# Substitutions in a minibinder against a TfoX N-terminal domain-containing protein

The target is a TfoX N-terminal domain-containing protein.

Target sequence: MPYDRALADRIRALLDDQPDLTEKAMFGGLAFLVGGAMAVAAGSQGDVMVRVDPAESDGLVADGGAHRMVMRGREMDGWLRVPAAHLDDAALERWVRRGVARASSLRST

Starting binder: MDRELTPEQARELRRREFEPFWVMSADLSEREADRADRMFRRARRERDLRELIRFMRRRMEERGAPEDARRNLRLAREDVLETYRSIANR

Structure prediction before any mutation:
Amino acid sequence: MPYDRALADRIRALLDDQPDLTEKAMFGGLAFLVGGAMAVAAGSQGDVMVRVDPAESDGLVADGGAHRMVMRGREMDGWLRVPAAHLDDAALERWVRRGVARASSLRST
Amino acid sequence: MDRELTPEQARELRRREFEPFWVMSADLSEREADRADRMFRRARRERDLRELIRFMRRRMEERGAPEDARRNLRLAREDVLETYRSIANR
């Protein structure tokens, strides 16, 4: 149930110089927020959840390495899950930066 | 009909349903998300889950949450209530 601490440390290191970064533990995961908008989150199984523009989701899923969260056969919008098997350092950095970009775009007043 | 879940049943419900609610908390303030988390942890009856969903929906609407967030909440409502009923009727 608790989030993967090693993964969280990796994400934290990638965001060391990110302005307005905050962390929030809730519902058993650790969320990283930029300007108050959630960008990425560390899950308990070494997976990452990334906030994305819903319009980009089909392309990102087609590229491989990520899938939508699913509830009873229905896909959730605006979030992708990246399994631990697909998270070498380069991939993690790319996904974290994408989540930050989406969160920054939502941060306006 | 509105059976009170045992503590074990409530833990099962939360284990099965936590991720959708966790993601949707992204569209709430920190205070609102903390309250939603407490409501979820304390929920034992269907009415508790309906109250939680109504609270989250109202907050998202007042904050102007994007359409994808509102759709996700509707799906989560359907999911959590069906799961509750499945667990409660065993």

All complexes described here are computed models, so every binding outcome is a prediction rather than a measurement.

## E78→M

E78→M leaves predicted binding about level with the starting design, our first parent. In binder helix 4, glutamate forms a salt bridge with target R74, whereas methionine only grazes target R72. The bridge seems dispensable, but the substitution is not kept.

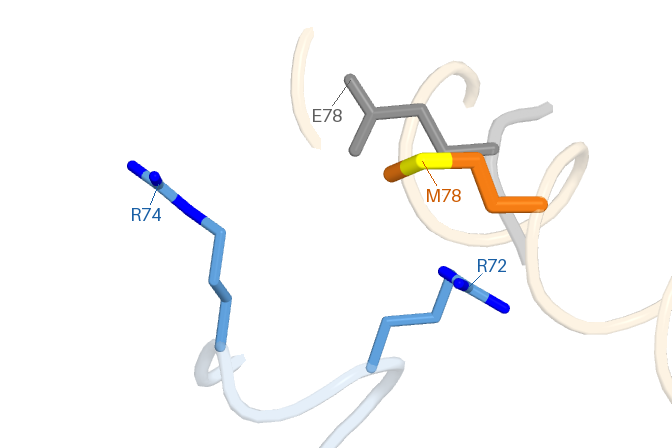
E78→M near target R72 and R74, with the old side chain gray, the new one orange and target residues blue. Only one of the repeated predictions is pictured each time, with dashes for its possible hydrogen bonds; the text counts only contacts that most of the models share.

## S25→I

With S25→I in helix 1, the variant is neither a better nor a poorer predicted binder. Serine lies against target M26 and F27, while isoleucine meets only M26. The added hydrophobic bulk brings no evident benefit, and S25 stays.

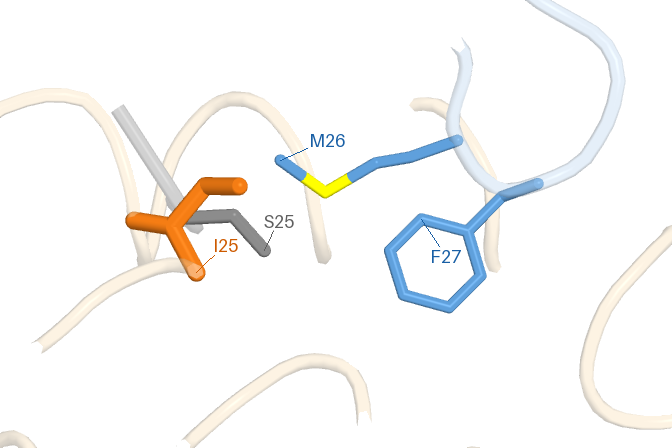
S25→I beside target M26 and F27.

## A36→V

A36→V gives a comparable predicted binder. This helix 2 alanine just brushes target F27, and valine makes no consistent contact. Although contacts shift elsewhere, the position appears peripheral, and the parent is unchanged.

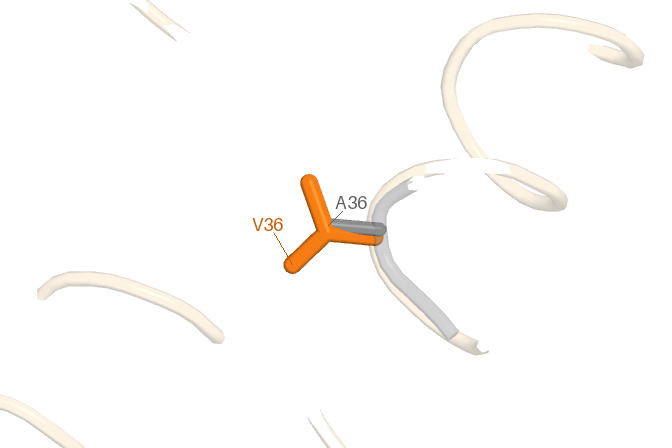
A36→V, with no target residue close enough to draw.

## D37→L + A76→S

Predicted binding also holds level with D37→L + A76→S. Leucine in helix 2 rests against target F27, as aspartate does. In helix 4, serine trades alanine's packing with target M71 for a faint contact with target M76. The effects could be small or could cancel, and neither substitution is kept.

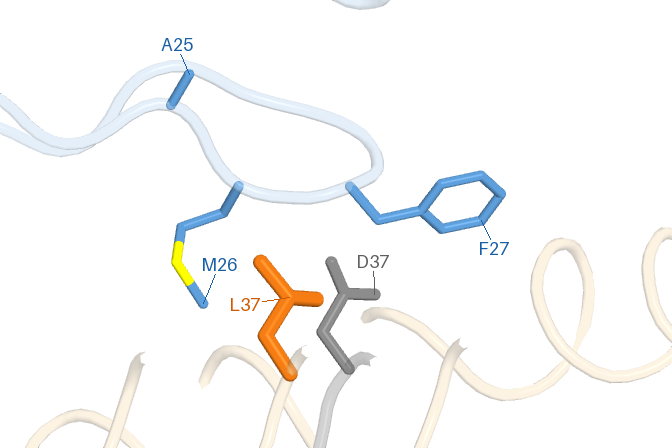
D37→L with target A25, M26 and F27.

## L75→A

The L75→A variant is about as good a predicted binder as the parent. Shortening this helix 4 side chain loses target M71 but preserves contact with target R74. Binder D79 gains interactions with target R72 and R74, which may compensate. L75 remains.

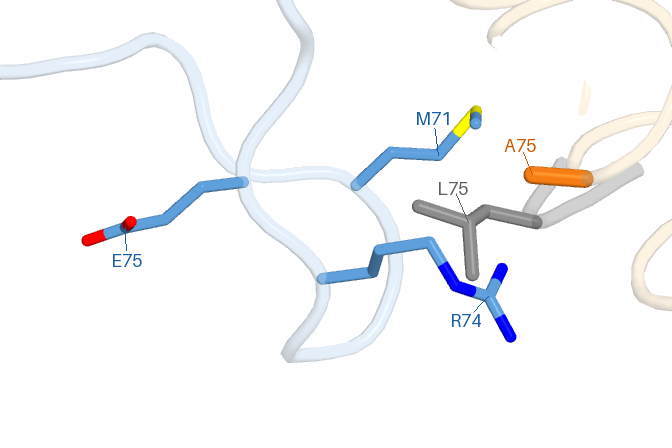
L75→A near target M71, R74 and E75.

## E19→V + R71→M

E19→V + R71→M makes a poorer predicted binder and is dropped. In the parent, binder E19 pairs with target R81, despite the like charge of target D47 nearby. Binder R71 forms a salt bridge with target D77 and a hydrogen bond to the backbone of target E75.

The variant cannot be placed reliably on the target, so its contacts are unknown. Losing both charge pairs is a plausible cause, but their contributions cannot be separated.

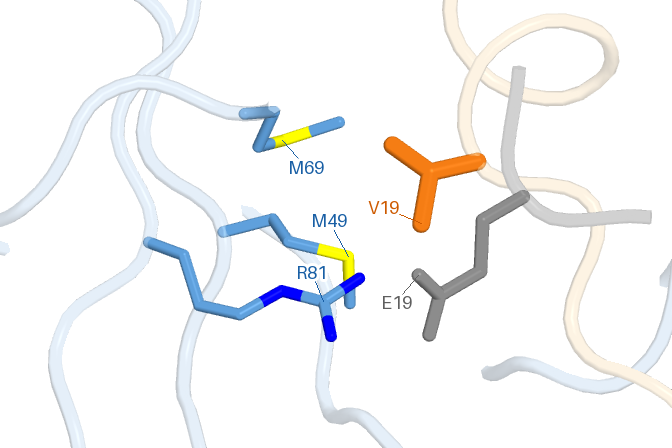
E19→V with target M49, M69 and R81.

## D37→L + D79→I

Combining D37→L + D79→I yields a better predicted binder, which becomes the parent. Binder L37 offers target F27 a nonpolar partner. In helix 4, I79 gives up the salt bridge to target R72 but lies against target M71, R72 and R74.

Arginine has a hydrocarbon stem that can accommodate a hydrophobic neighbor, and burying aspartate costs hydration, so both substitutions may help. The level result of D37→L + A76→S hints at a role for I79 without isolating it.

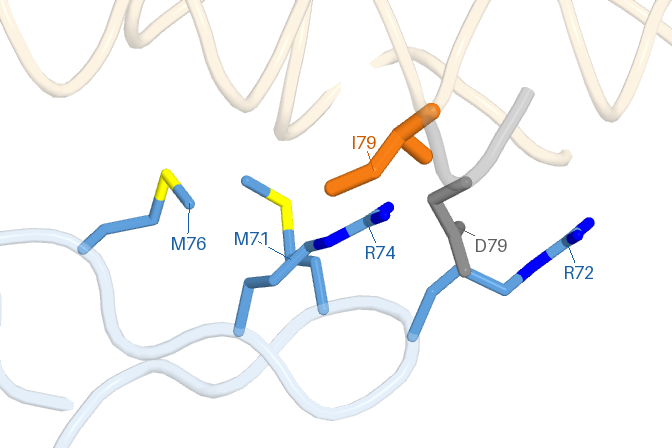
D79→I among target M71, R72, R74 and M76.

## S25→E + E30→Q

Against the new parent, S25→E + E30→Q is a similar predicted binder. Both positions begin with marginal contacts. Binder E25 now meets target M26 and uses its backbone to hydrogen-bond with target K24, while binder Q30 touches that lysine and bonds to the backbone of target A25. Packing lost at binder F21 and rearranged at W22 may offset these additions. Neither substitution is retained.

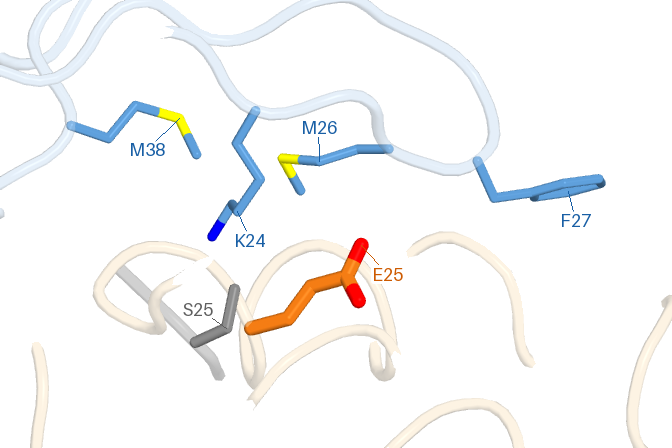
S25→E with target K24, M26, F27 and M38.

## A33→E + N72→M

A poorer predicted binder results from A33→E + N72→M, so the parent stands. Binder E33 adds a salt bridge to target K24, which alanine merely touches. In helix 4, M72 contacts target M76 and W79 but loses asparagine's hydrogen bond to the backbone of target D77. That bond may matter more than the new packing, although the acid at position 33 could also be responsible.

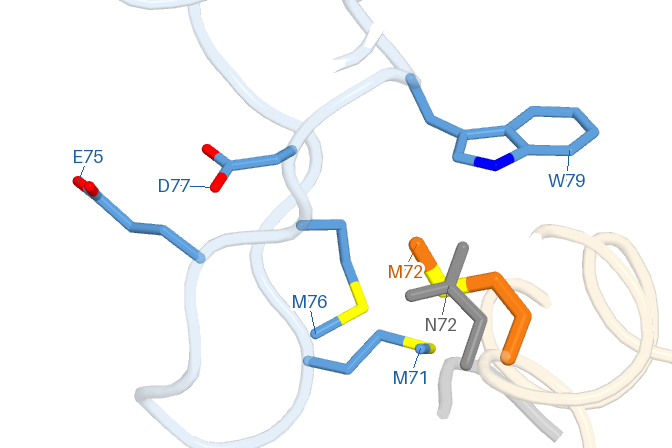
N72→M near target M71, E75, M76, D77 and W79.

## R15→E + V23→I

The R15→E + V23→I variant is a better predicted binder, and both helix 1 substitutions carry forward. Position 15 has no persistent target contact in either form. Valine at 23 touches target M69, M71 and M76, whereas isoleucine touches M69, M76 and W79. Its extra carbon may fit this hydrophobic patch better, though an indirect effect of the charge reversal remains possible.

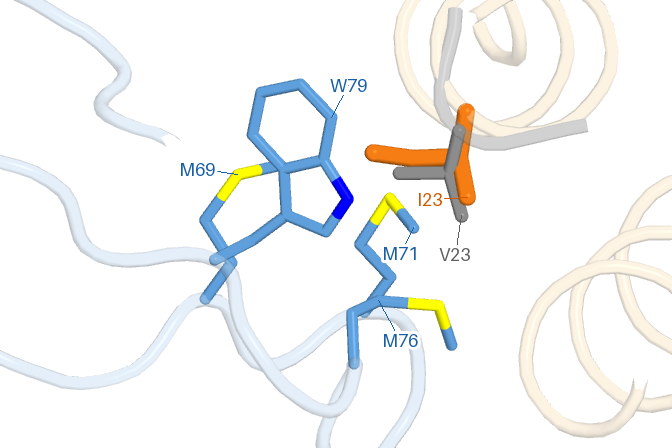
V23→I with target M69, M71, M76 and W79.

## N72→M + E82→D

N72→M + E82→D produces a far poorer predicted binder and is discarded. Methionine again forfeits the hydrogen bond to target D77. At binder position 82, the shorter aspartate keeps the charge but loses glutamate's salt bridge to target R74. The backbone hydrogen bond between binder A26 and target M38 also disappears, so several losses may add up.

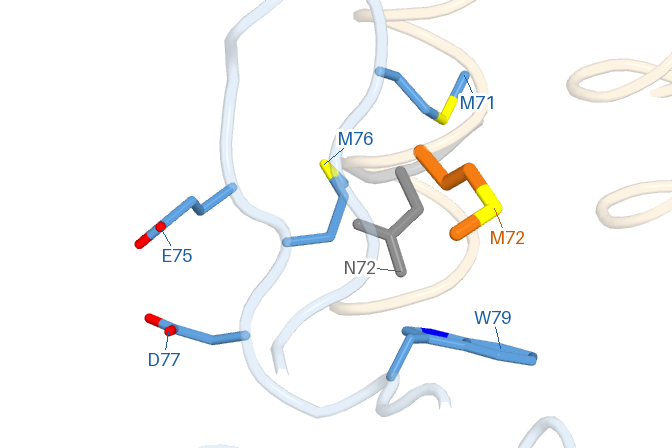
N72→M beside target M71, E75, M76, D77 and W79.

## D68→A

Little changes in predicted binding with D68→A. The helix 4 aspartate sits against target P54 and D77 and pairs with target R102, while alanine only skims the first two. An exposed salt bridge competes with water, which may explain why this one seems expendable. The parent keeps D68.

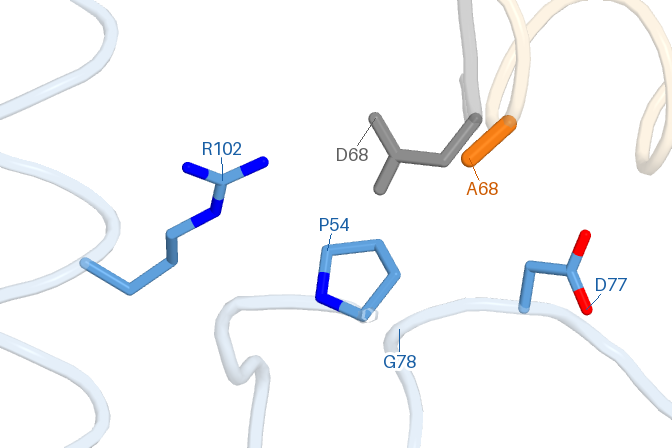
D68→A near target P54, D77, G78 and R102.

## N72→H + T83→W

With N72→H + T83→W, the design is a much poorer predicted binder and is set aside. Histidine preserves the hydrogen bond to the backbone of target D77 and adds another to that residue. Tryptophan, like threonine, scarcely reaches target R72. These local contacts do not explain the drop, though losses along helix 1, including binder E17's bridge to target R72, suggest a shifted fit.

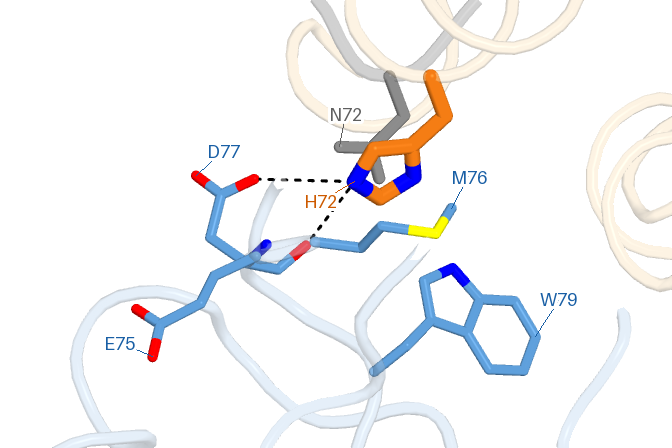
N72→H with target E75, M76, D77 and W79.

## F18→Q + T83→R

F18→Q + T83→R is a poorer predicted binder than the parent and is not adopted. Binder F18 lays its ring against target F27 and G28. Glutamine still touches F27 and bonds to the G28 backbone, but offers less nonpolar surface. Binder R83 replaces a light contact with a positive charge near target R72. Weaker packing, repulsion or both could be at work.

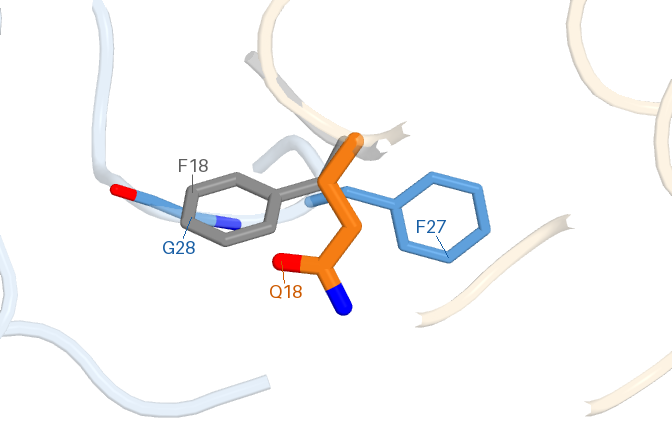
F18→Q beside target F27 and G28.

## I23→E

On its own, I23→E makes a far poorer predicted binder. Glutamate still meets target M76 and W79, even hydrogen-bonding to the latter, but loses target M69. That bond probably cannot repay the cost of placing a charge among hydrophobic side chains. I23 stays.

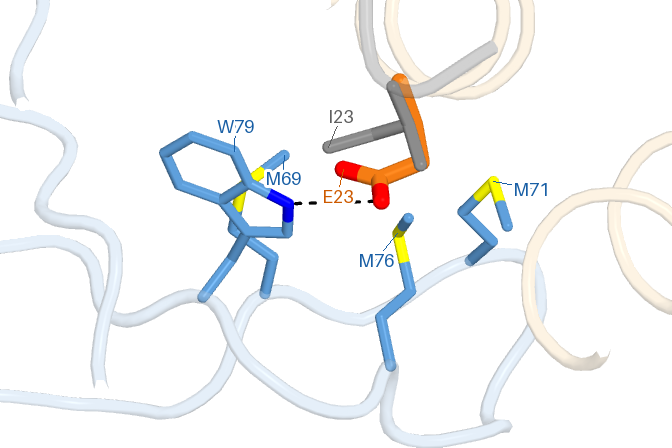
I23→E among target M69, M71, M76 and W79.

## W22→F + S25→H

The pair W22→F + S25→H gives a poorer predicted binder and is rejected. Binder W22 spans target M26, G29, L30, A31, M38 and A41, whereas phenylalanine finds no stable contact. Position 25 moves from grazing target M26 to packing against target M76 and W79. This suggests that helix 1 sits differently, and either substitution could be the cause.

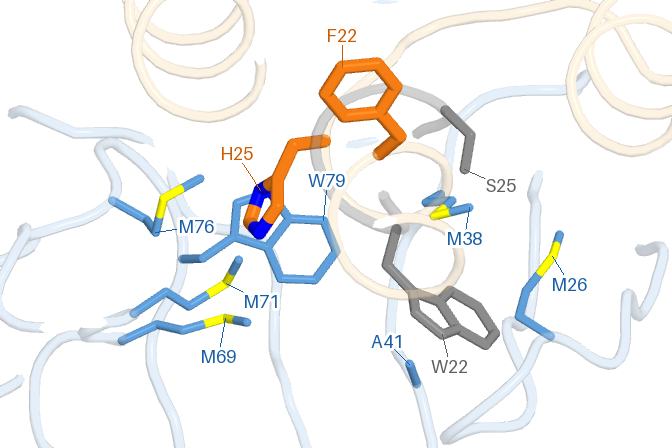
W22→F + S25→H with target M26, M38, A41, M69, M71, M76 and W79.

## P20→S + L75→F

After P20→S + L75→F, the variant is a poorer predicted binder, so the parent remains. Serine keeps only a trace of proline's contact with target M71. Phenylalanine retains leucine's contact with target R74 but loses target M76. Reduced packing against these methionines is a reasonable explanation.

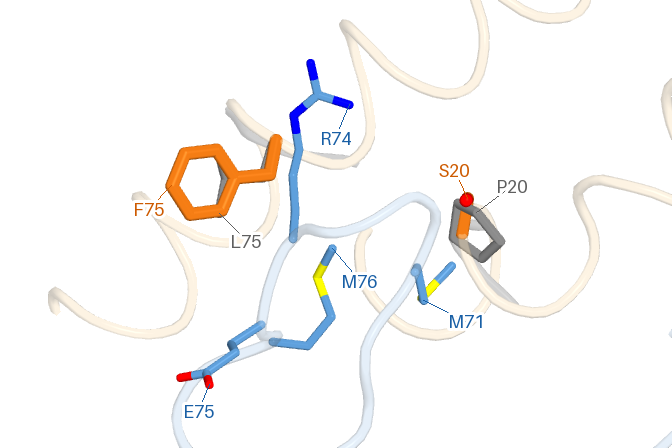
P20→S + L75→F near target M71, R74, E75 and M76.

## W22→A

W22→A makes a far better predicted binder and becomes the parent. Of tryptophan's broad contacts, alanine keeps only target M38. Meanwhile, binder F18 leaves target F27 and settles against target M26, G29 and M49, partly taking over the vacated surface.

One interpretation is that tryptophan crowds this site and alanine lets helix 1 seat more comfortably. A side chain can touch a great deal of the target and still fit poorly.

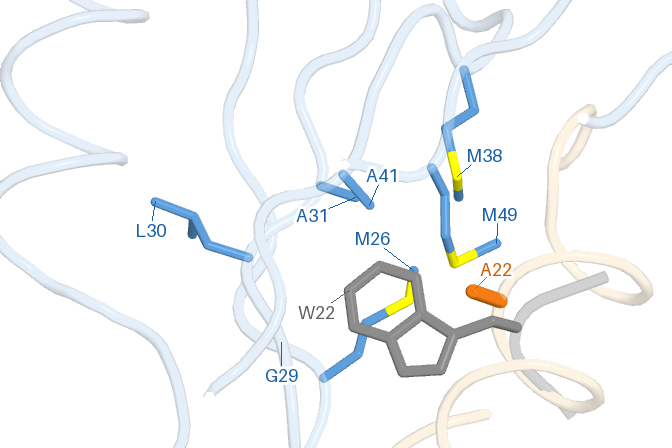
W22→A with target M26, G29, L30, A31, M38, A41 and M49.

## A33→D

The A33→D variant is a far poorer predicted binder and is not kept. Aspartate presses against target K24, which alanine only brushes, yet forms no salt bridge. Binder D34 loses its own bridge to that lysine, and binder L37 loses target M26. The new acid appears to disrupt its helix 2 neighbors.

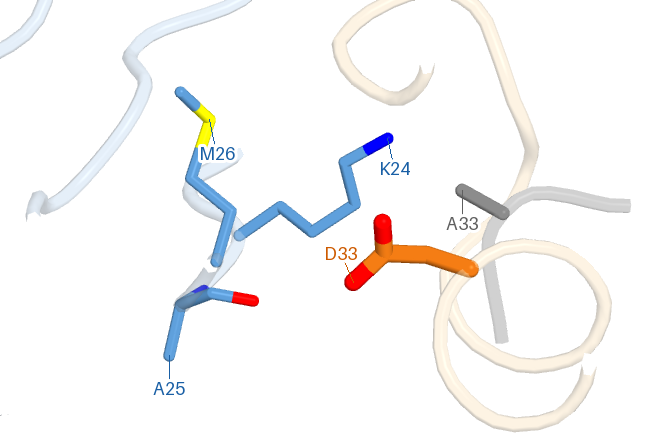
A33→D beside target K24, A25 and M26.

## The resulting design

The best design carries R15→E + W22→A + V23→I + D37→L + D79→I. It is a far better predicted binder than the start, with a confidently modeled interface.

Final binder: MDRELTPEQARELREREFEPFAIMSADLSEREADRALRMFRRARRERDLRELIRFMRRRMEERGAPEDARRNLRLAREIVLETYRSIANR

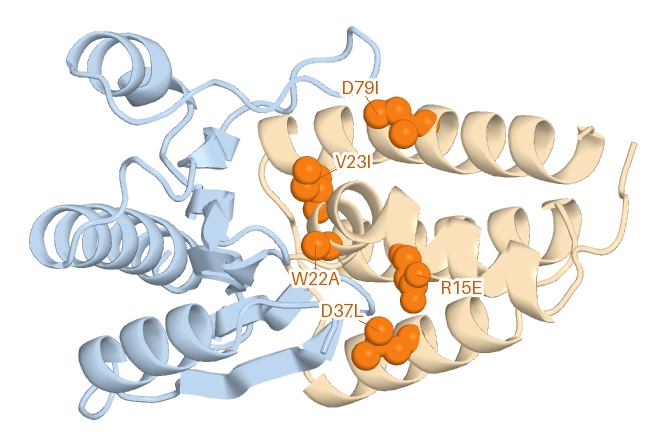
The final complex, with the target pale blue, the binder pale orange and side chains that differ from the start as orange spheres.

## What the target wants from a binder

In helix 1, the predictions favor a close nonpolar fit to the target's methionine-rich surface. The clearest evidence supports small alanine at 22 and a hydrophobic residue such as isoleucine at 23, facing target M76 and W79. Paired substitutions give less direct support for F18 and P20, and for nonpolar L37 and I79 against target F27 and M71, respectively.

Around this core, the predictions favor keeping binder E19 paired with target R81, binder R71 and N72 with target D77, and binder E82 with target R74, although none is tested alone. Alanine at 33 appears to leave room for binder D34 to reach target K24. Binder positions 36, 68 and 78 tolerate the substitutions tried.

The models argue against tryptophan at 22 and acids at 23 or 33, and more tentatively against replacing N72 or putting a bulky or positive residue at 83.